The target was a putative ATP-binding component of a bacterial branched-chain amino acid ABC transporter: MTLSETQSPLLRICALTKRFGGFTALHSVSVDIRPGERFGLIGPNGSGKTTLINCISGAFRTEPGTILFRDEDITRLQPHMRTRRGIARSFQIPRPFRSMTVAENLMVALDFAAGEHVSMTQRRDTMMSILDQMGLGSKVNASTTRLSQVELRKMELARAMATRPKLLISDEAMAGLSSSEVDEVLDLLLSLASRDITIIMIEHIMQAVMRFSERVMCLDAGRIIAIGTPSEVMADKRVQEAYLGT

The starting design was a helical minibinder of 93 residues: NEEIEDLLNKAEKFLVKVYFKDGFDDEEMEELIKEVKKAMKKIEEEMDDLDDDDEEEIKKADELAEILMYLEEILVMLERMKEENDALKSKEQ

Predicted structure:
Amino acid sequence: MTLSETQSPLLRICALTKRFGGFTALHSVSVDIRPGERFGLIGPNGSGKTTLINCISGAFRTEPGTILFRDEDITRLQPHMRTRRGIARSFQIPRPFRSMTVAENLMVALDFAAGEHVSMTQRRDTMMSILDQMGLGSKVNASTTRLSQVELRKMELARAMATRPKLLISDEAMAGLSSSEVDEVLDLLLSLASRDITIIMIEHIMQAVMRFSERVMCLDAGRIIAIGTPSEVMADKRVQEAYLGT
Amino acid sequence: NEEIEDLLNKAEKFLVKVYFKDGFDDEEMEELIKEVKKAMKKIEEEMDDLDDDDEEEIKKADELAEILMYLEEILVMLERMKEENDALKSKEQ
């Protein structure tokens, strides 16, 4: 069998459970994500979305369950080892180094990602390519304190791209943006997805989820309550009822 | 947390010296590594102690996890710098 219809999932989560004391925040969550997939993750606040992402990125220990990435069991790997394997995450709250320029922030990220020394010329060329891709090419020497909110979001994506990910987790990258700014970030994420990058999008803006995603998963109270196309999930009564408890 | 923010600022200033200024103090680097490791351990213990009956405690765990990942990035950078610096000193002797 060639690598057609039966390709291994890029990410396989198998019966993943996360407890905080006696409370179970994730209840035996199982899902496969295919290479190149545009995948939406939705659910009300407290549904386990961020907890799941923290388990995938290695910030939380899990018990029981396993996480396979590119057919490797990464369940016990530290976060930086998962990053080296190709998992990147943009954080919900941007945390650039405030005393550094855009260029300086990305140069540090490139050094972290390399795992070995990279020449100054190679780093600069890669930096400029990433910044151009993110629409930040005119901001190379700008202080991060002078960036607009959308530019900060793009900077966080740029830092994530420095690791050359196979899986990018976009964690509420559109929060607080105007509708035109949401369109900018959405177009950027669609462009990244077209370059053999698998993307998990976590958003509350349903129009963005529906435009971006091939498949959507809804979490509620730590359980998967629906998986399907955006239309199927948004029409699901269980999904609608989960959001009514706002 | 004010202690964590102070540590992150200290690490940031140190990284500026390393990447964009002339040199750094070996003792300052060693002390910073120790402080980052201590903060990471404290955060891990705090995450283990959170009460599950409070949804705000889960949100706090998620926030601590983000800080922990950020500190882990810094630690990896610092330890790599230490290895490179130690190798240069051995070569000079």
């Amino acid at each position: 069998m060639t690598l057609s219809e039966t390709q291994s999932p890029l990410l396989r989560i198998c019966a993943l459970t996360k407890r905080f004391g006696g409370f179970t925040a994730l209840h035996s969550v199982s899902v496969d994500i295919r290479p190149g997939e545009r995948f939406g993750l939705i659910g009300p606040n407290g549904s386990g979305k961020t907890t799941l992402i923290n388990c995938i990125s290695g910030a939380f220990r899990t018990e029981p369950g396993t996480i396979l990435f590119r057919d490797e069991d990464i369940t016990r790997l530290q976060p930086h080892m998962r990053t080296r394997r190709g998992i990147a995450r943009s954080f919900q709250i941007p945390r650039p180094f405030r005393s550094m320029t855009v260029a300086e922030n990305l140069m540090v990220a490139l050094d972290f990602a390399a795992g070995e020394h990279v020449s100054m010329t190679q780093r600069r060329d890669t930096m400029m390519s990433i910044l151009d891709q993110m629409g930040l090419g005119s901001k190379v020497n700008a202080s991060t304190t002078r960036l607009s909110q959308v530019e900060l979001r793009k900077m966080e994506l740029a830092r994530a791209m420095a690791t050359r990910p196979k899986l990018l987790i976009s964690d509420e990258a559109m929060a607080g943006l105007s509708s035109s700014e949401v369109d900018e970030v959405l177009d950027l994420l669609l462009s990244l997805a077209s370059r053999d990058i698998t993307i998990i999008m976590i958003e509350h803006i349903m129009q963005a989820v529906m435009r971006f995603s091939e498949r959507v998963m809804c979490l509620d109270a730590g359980r998967i309550i629906a998986i399907g196309t955006p239309s199927e999930v948004m029409a699901d009564k269980r999904v609608q009822e989960a959001y009514l408890g706002t | 947390n004010e202690e964590i923010e102070d540590l992150l600022n200290k690490a940031e200033k140190f990284l500026v010296k390393v990447y964009f200024k002339d040199g750094f103090d070996d003792e300052e680097m060693e002390e910073l590594i120790k402080e980052v490791k201590k903060a990471m351990k404290k955060i891990e213990e705090e995450m283990d102690d959170l009460d599950d009956d409070d949804e705000e405690e889960i949100k706090k765990a998620d926030e601590l996890a983000e800080i922990l990942m950020y500190l882990e990035e810094i630690l990896v950078m610092l330890e790599r710098m230490k290895e490179e610096n130690d190798a240069l000193k051995s070569k000079e002797q």

The binder's helix 1 lay against target Phe97, Met100 and Val108. Its helix 3 ran from target Phe20 and Phe23, past polar Thr51 and Asn54, to a largely nonpolar stretch around Pro79, Phe91 and Phe112. All complexes described here were modeled, so every binding outcome is a prediction rather than a measurement. Each round made one or more swaps in the incumbent, the best design so far, and was judged against it.

## Round 1: I58E, A61M, E72D, M77L

The predicted effect of these swaps was neutral, and the starting design stayed. Binder Glu58 gave up isoleucine's packing on target Phe20 and Phe23 for a hydrogen bond to the Gly46 backbone, while binder Met61 reached target Phe60 as well as Phe20. Binder Asp72 and Leu77 kept their predecessors' contacts. Losses and gains may have canceled.

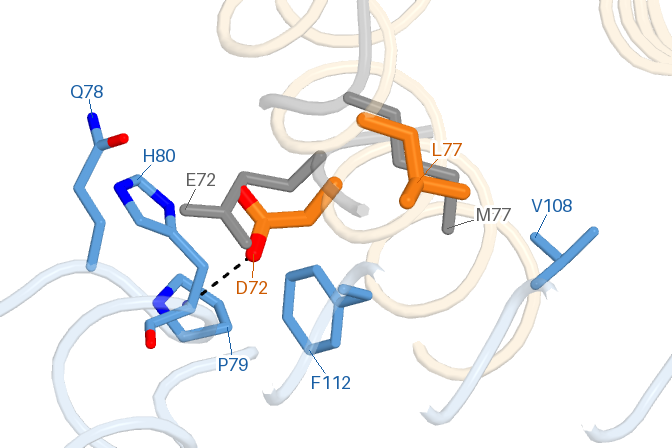
E72D and M77L beside target Pro79, His80, Val108 and Phe112, with old side chains in gray, new ones in orange and target residues in blue. These views use one predicted model apiece and draw its polar contacts as dashes; a bond that most other predictions lack is treated as absent in the text.

## Round 2: F20H, E66Y

This pair also left predicted binding about level and was not kept. Binder Phe20 had packed against target Met100, Glu104 and Val108, whereas histidine hydrogen-bonded to Glu104. Binder Tyr66 lost glutamate's salt bridge to target Arg89, but removed a negative charge near target Asp171 and hydrogen-bonded to the Ile93 backbone. Each swap exchanged one kind of interaction for another.

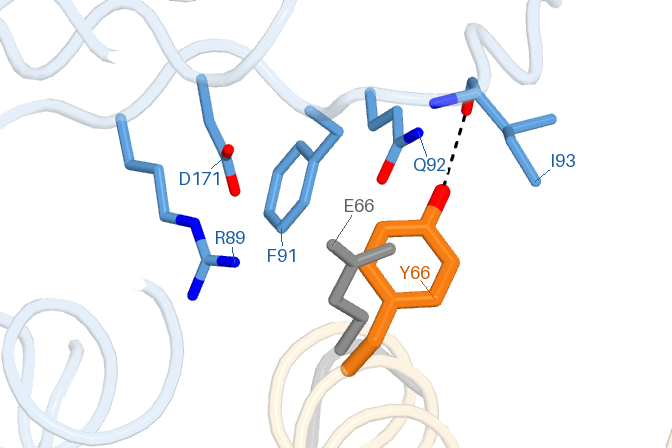
E66Y among target Arg89, Phe91, Ile93 and Asp171.

## Round 3: A65M

A65M had a strongly negative predicted effect and was discarded. Binder Ala65 had sat against target Asn54 and Phe60; with methionine there, the binder could not be placed reliably. A likely explanation is that the helix passed too close to the target to admit a long side chain.

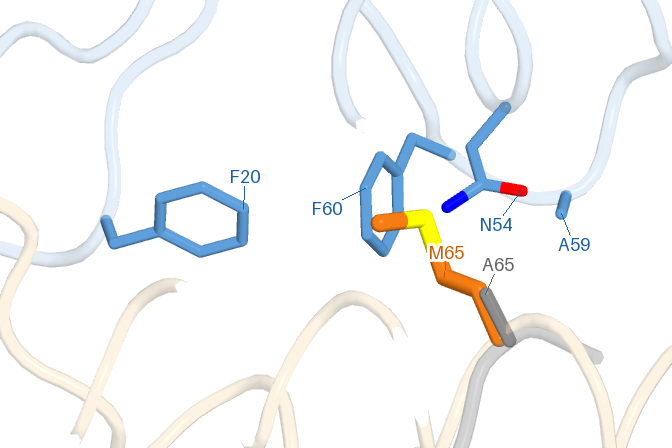
A65M laid onto the earlier design's pose, near target Asn54, Ala59 and Phe60.

## Round 4: L15Y

For L15Y the predicted effect was negative, so the incumbent held. Binder Leu15 had rested on target Phe97, but tyrosine lay against Met100 and Val108 instead. Binder Tyr19 and Phe20 both lost target Val108, and binder Phe20 also lost target Met100. The larger ring seems to have competed with its own neighbors for surface they already covered.

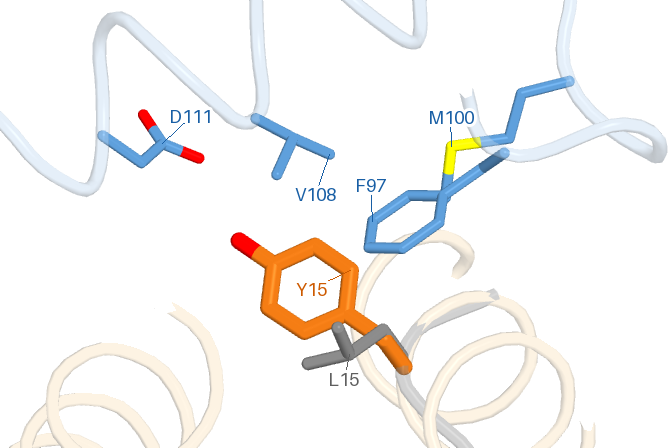
L15Y with target Phe97, Met100, Val108 and Asp111.

## Round 5: D62R, E73M

Together these swaps were strongly negative in the prediction, and both were dropped. Binder Asp62 had touched target Thr50 and hydrogen-bonded to Thr51 and Asn54, while binder Glu73 had formed a salt bridge with target Arg159. The variant yielded no trustworthy complex. Replacing a short hydrogen-bond acceptor with a long, positive donor could have disrupted the polar patch, but this round could not separate the swaps.

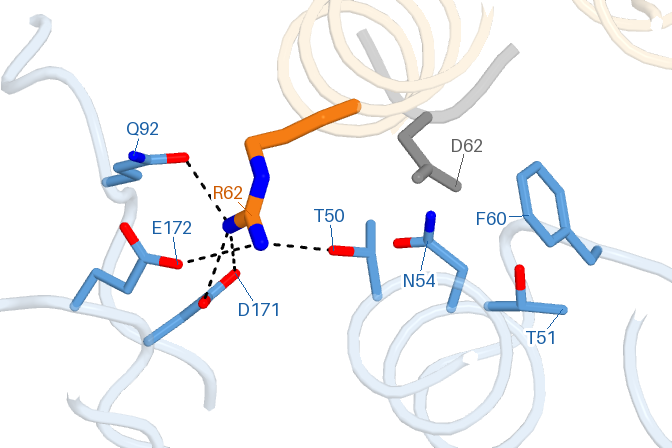
D62R near target Thr50, Thr51, Asn54 and Asp171.

## Round 6: L68F

The predicted effect of L68F was positive, and the variant became the incumbent. Binder Leu68 had only grazed target Ala59; phenylalanine brushed both Ala59 and Pro79. A broader nonpolar side chain may have covered this edge better, though such light contacts do not fully explain the gain.

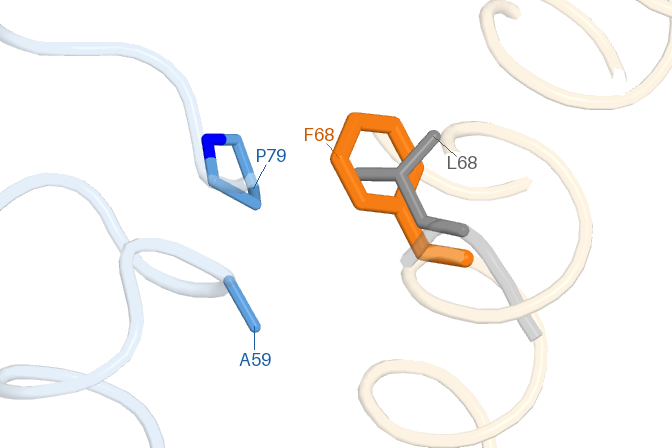
L68F beside target Ala59 and Pro79.

## Round 7: E83K

E83K made no appreciable difference to the prediction and was not retained. Neither glutamate nor lysine at binder position 83 made lasting contact with the target, which probably explains why even a charge reversal was tolerated.

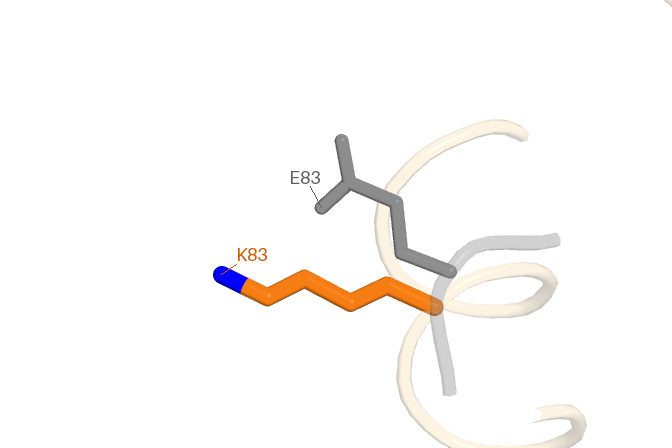
E83K, with no target residue near enough to be drawn.

## Round 8: D53E, M69S

A large negative predicted effect ruled this pair out. Binder Met69 had nestled among target Ser57, Ala59, Pro79 and Phe91, of which serine reached only Phe91. In the binder's loop, Glu53 skimmed target Phe23 where aspartate had packed against it. Binder Asp62 also lost its hydrogen bond to target Asn54. Emptying the space that methionine filled is a plausible cause, although the loop swap may have contributed.

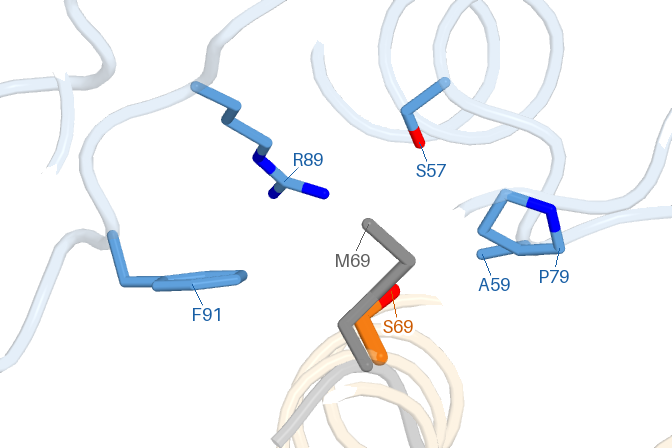
M69S among target Ser57, Ala59, Pro79 and Phe91.

## Round 9: E66F, F68M

The predicted effect was again strongly negative, leaving the incumbent in place. In that design, binder Glu66 lay against target Phe91 and hydrogen-bonded to the Gln92 backbone; phenylalanine merely grazed Ile93. Binder Met68 lost the light touch on target Pro79, and binder Glu72 lost its bond to the target His80 backbone. Since tyrosine had been tolerated in round 2, position 66 may need a hydrogen-bonding group, but the simultaneous loss of binder Phe68 clouds that reading.

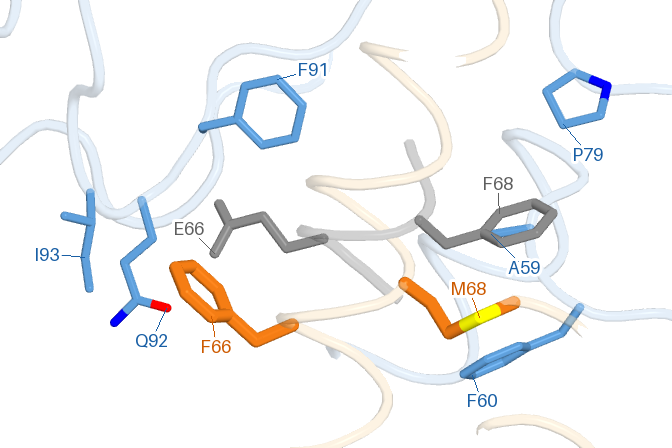
E66F and F68M with target Ala59, Pro79, Phe91, Gln92 and Ile93.

## Round 10: V16Y, E73M, I74L, M77L

This set had a positive predicted effect, and all of it was carried forward. Binder Tyr16 stayed on target Met100, and binder Leu74 reached target Phe97, where isoleucine had made no stable contact. Binder Met73 and Leu77 both remained against target Phe112, giving up the Arg159 salt bridge and the Val108 contact respectively. More nonpolar surface around the target's aromatic rings may have helped, though no single swap can take the credit. The presence of E73M here also suggested that D62R had been the main problem in round 5.

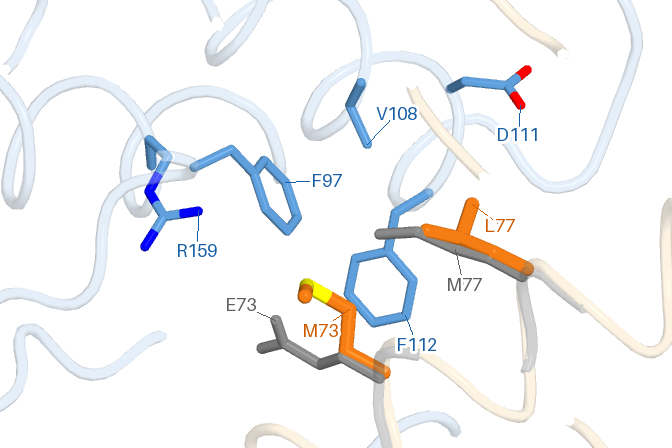
M77L and E73M near target Phe97, Val108, Phe112 and Arg159.

## Round 11: D52K, E72D

With these swaps the predicted effect was neutral, and neither was adopted. Binder Asp52 had lightly touched target Phe20 and Phe23, and lysine brushed only Phe23, so little seems to have been at stake. Binder Asp72, although shorter than glutamate, preserved the packing on target Pro79 and His80 and the hydrogen bonds to His80.

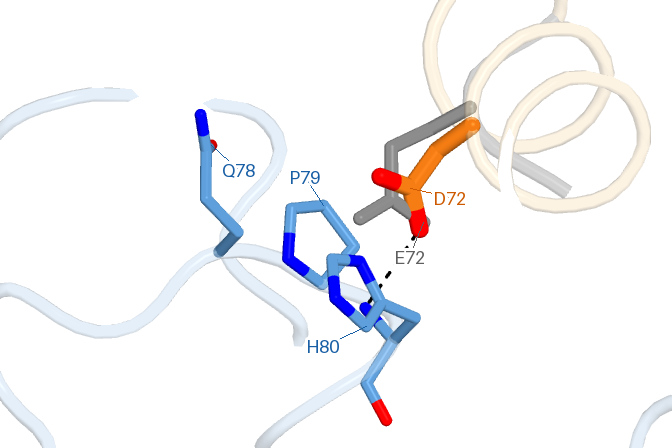
E72D beside target Gln78, Pro79 and His80.

## Round 12: A65G, E72D

The prediction for this pair was positive, making it the new incumbent. Binder Gly65 only skimmed target Asn54, Ala59 and Phe60, but the backbone of binder Asp62 gained a hydrogen bond to target Asn54. Binder Asp72 again reproduced glutamate's contacts. Glycine usually costs helix stability, yet removing a methyl group here may have let the helix settle closer, consistent with methionine's result in round 3. E72D had appeared in neutral rounds before, which points toward A65G, although that swap was never tested alone.

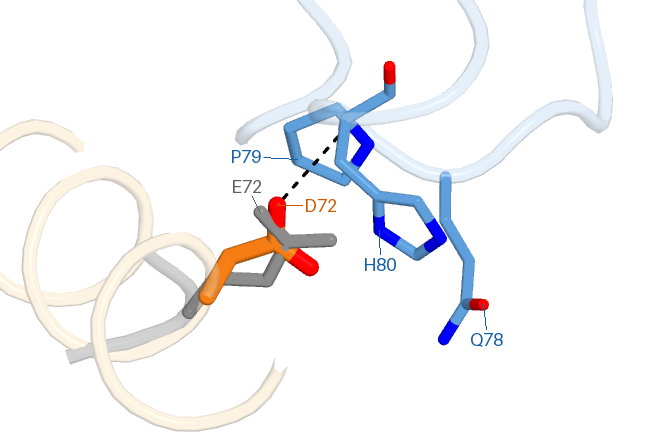
E72D with target Gln78, Pro79 and His80.

## Round 13: D48E, L77F

These swaps gave a negative predicted effect and were set aside. Binder residue 48 still grazed target Gly21, and binder Phe77 met target Phe112 as leucine had. Elsewhere, binder Tyr70 lost its packing on target Arg95, while binder Glu44 gained a salt bridge to target Arg61. A rigid ring may fit position 77 less well than leucine or methionine, but the contacts leave the cause unclear.

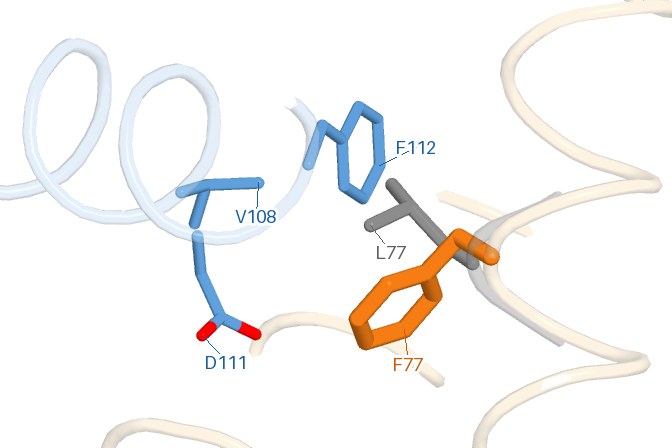
L77F near target Val108, Asp111 and Phe112.

## Round 14: R80K

Predicted binding was essentially unchanged by R80K, so arginine stayed. Binder Lys80 kept the salt bridge to target Asp111 and the hydrogen bonds to the Asp111 and Ala114 backbones. It also avoided arginine's close approach to the positive target Arg84, and binder Glu84 picked up target His117, without evident benefit. Either positive side chain appeared to serve.

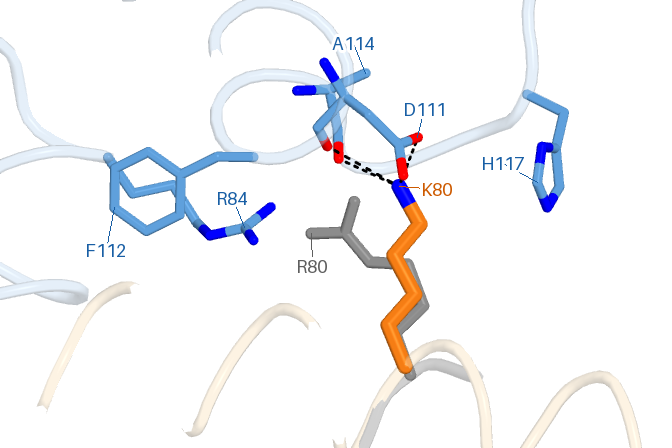
R80K among target Arg84, Asp111, Ala114 and His117.

## Round 15: E5W, D51L, F68N, R80W

The combined predicted effect was negative, and the incumbent remained. The tryptophans at binder positions 5 and 80 removed salt bridges to target Arg95 and Asp111. The first only brushed target Ile93 and Arg95, while the second lay against Asp111, Gly115 and Glu116. Binder Asn68 lost phenylalanine's packing on target Pro79, and binder Leu51 stayed peripheral. New polar links from binder Asn9 and Glu12 to target Arg95 apparently did not compensate, and the loss cannot be assigned to one swap.

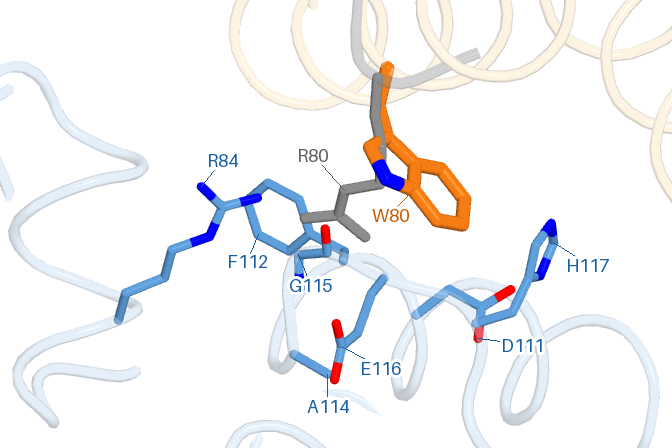
R80W with target Arg84, Asp111, Gly115 and Glu116.

## Round 16: D48E, A61M

A neutral predicted effect meant that this pair was not kept. Binder Glu48, like aspartate, hardly reached target Gly21, and binder Met61 rested on target Phe20 as alanine had. That D48E was tolerated here made L77F the likelier cause of the decline in round 13.

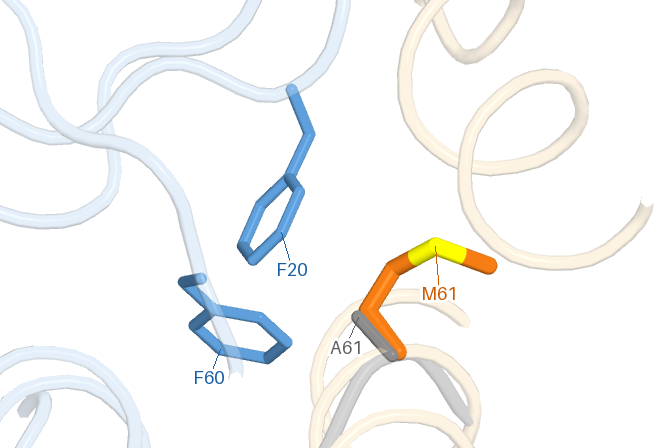
A61M beside target Phe20 and Phe60.

## The resulting design

The best design came from round 12 and carried V16Y, A65G, L68F, E72D, E73M, I74L and M77L. Relative to the start, their combined predicted effect was strongly positive, and the interface was modeled with confidence.

Its sequence was: NEEIEDLLNKAEKFLYKVYFKDGFDDEEMEELIKEVKKAMKKIEEEMDDLDDDDEEEIKKADELGEIFMYLDMLLVLLERMKEENDALKSKEQ

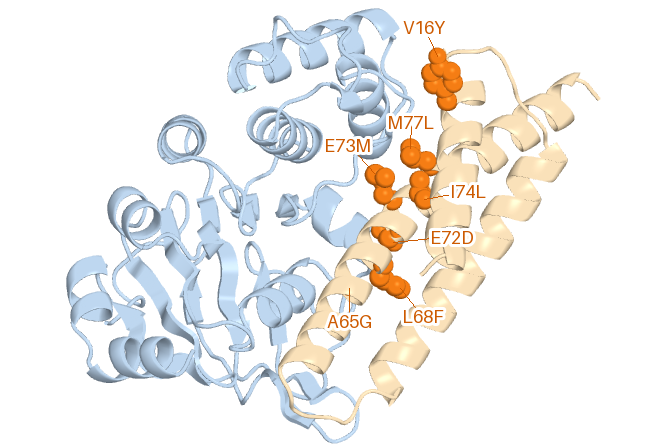
The whole final complex, with the target in pale blue, the binder in pale orange and side chains that differ from the start as orange spheres.

## What this target wants from a binder

The predictions favored a close fit along the binder's helix 3. The clearest evidence, from single swaps, supported a very small residue at position 65 and phenylalanine at 68, beside target Pro79. Combined swaps suggested keeping binder Asp62 to hydrogen-bond with target Thr51 and Asn54, a hydrogen-bonding side chain at 66, and a long nonpolar one at 69 to fill the space by target Pro79 and Phe91. Either acidic residue served at binder position 72, facing target His80. Methionine or leucine suited binder positions 73, 74 and 77, around target Phe97 and Phe112, and arginine or lysine at 80 paired with target Asp111. On helix 1, the predictions favored binder Leu15 against target Phe97, while aromatic residues at 16, 19 and 20 covered target Met100 and Val108 in the best design.

The predictions argued against bulk at binder position 65 and tyrosine at 15. Less certainly, because these swaps came with others, they also disfavored arginine at 62, serine at 69, phenylalanine at 66 or 77, losing the ring at 68, and trading the salt bridges at 5 and 80 for tryptophans.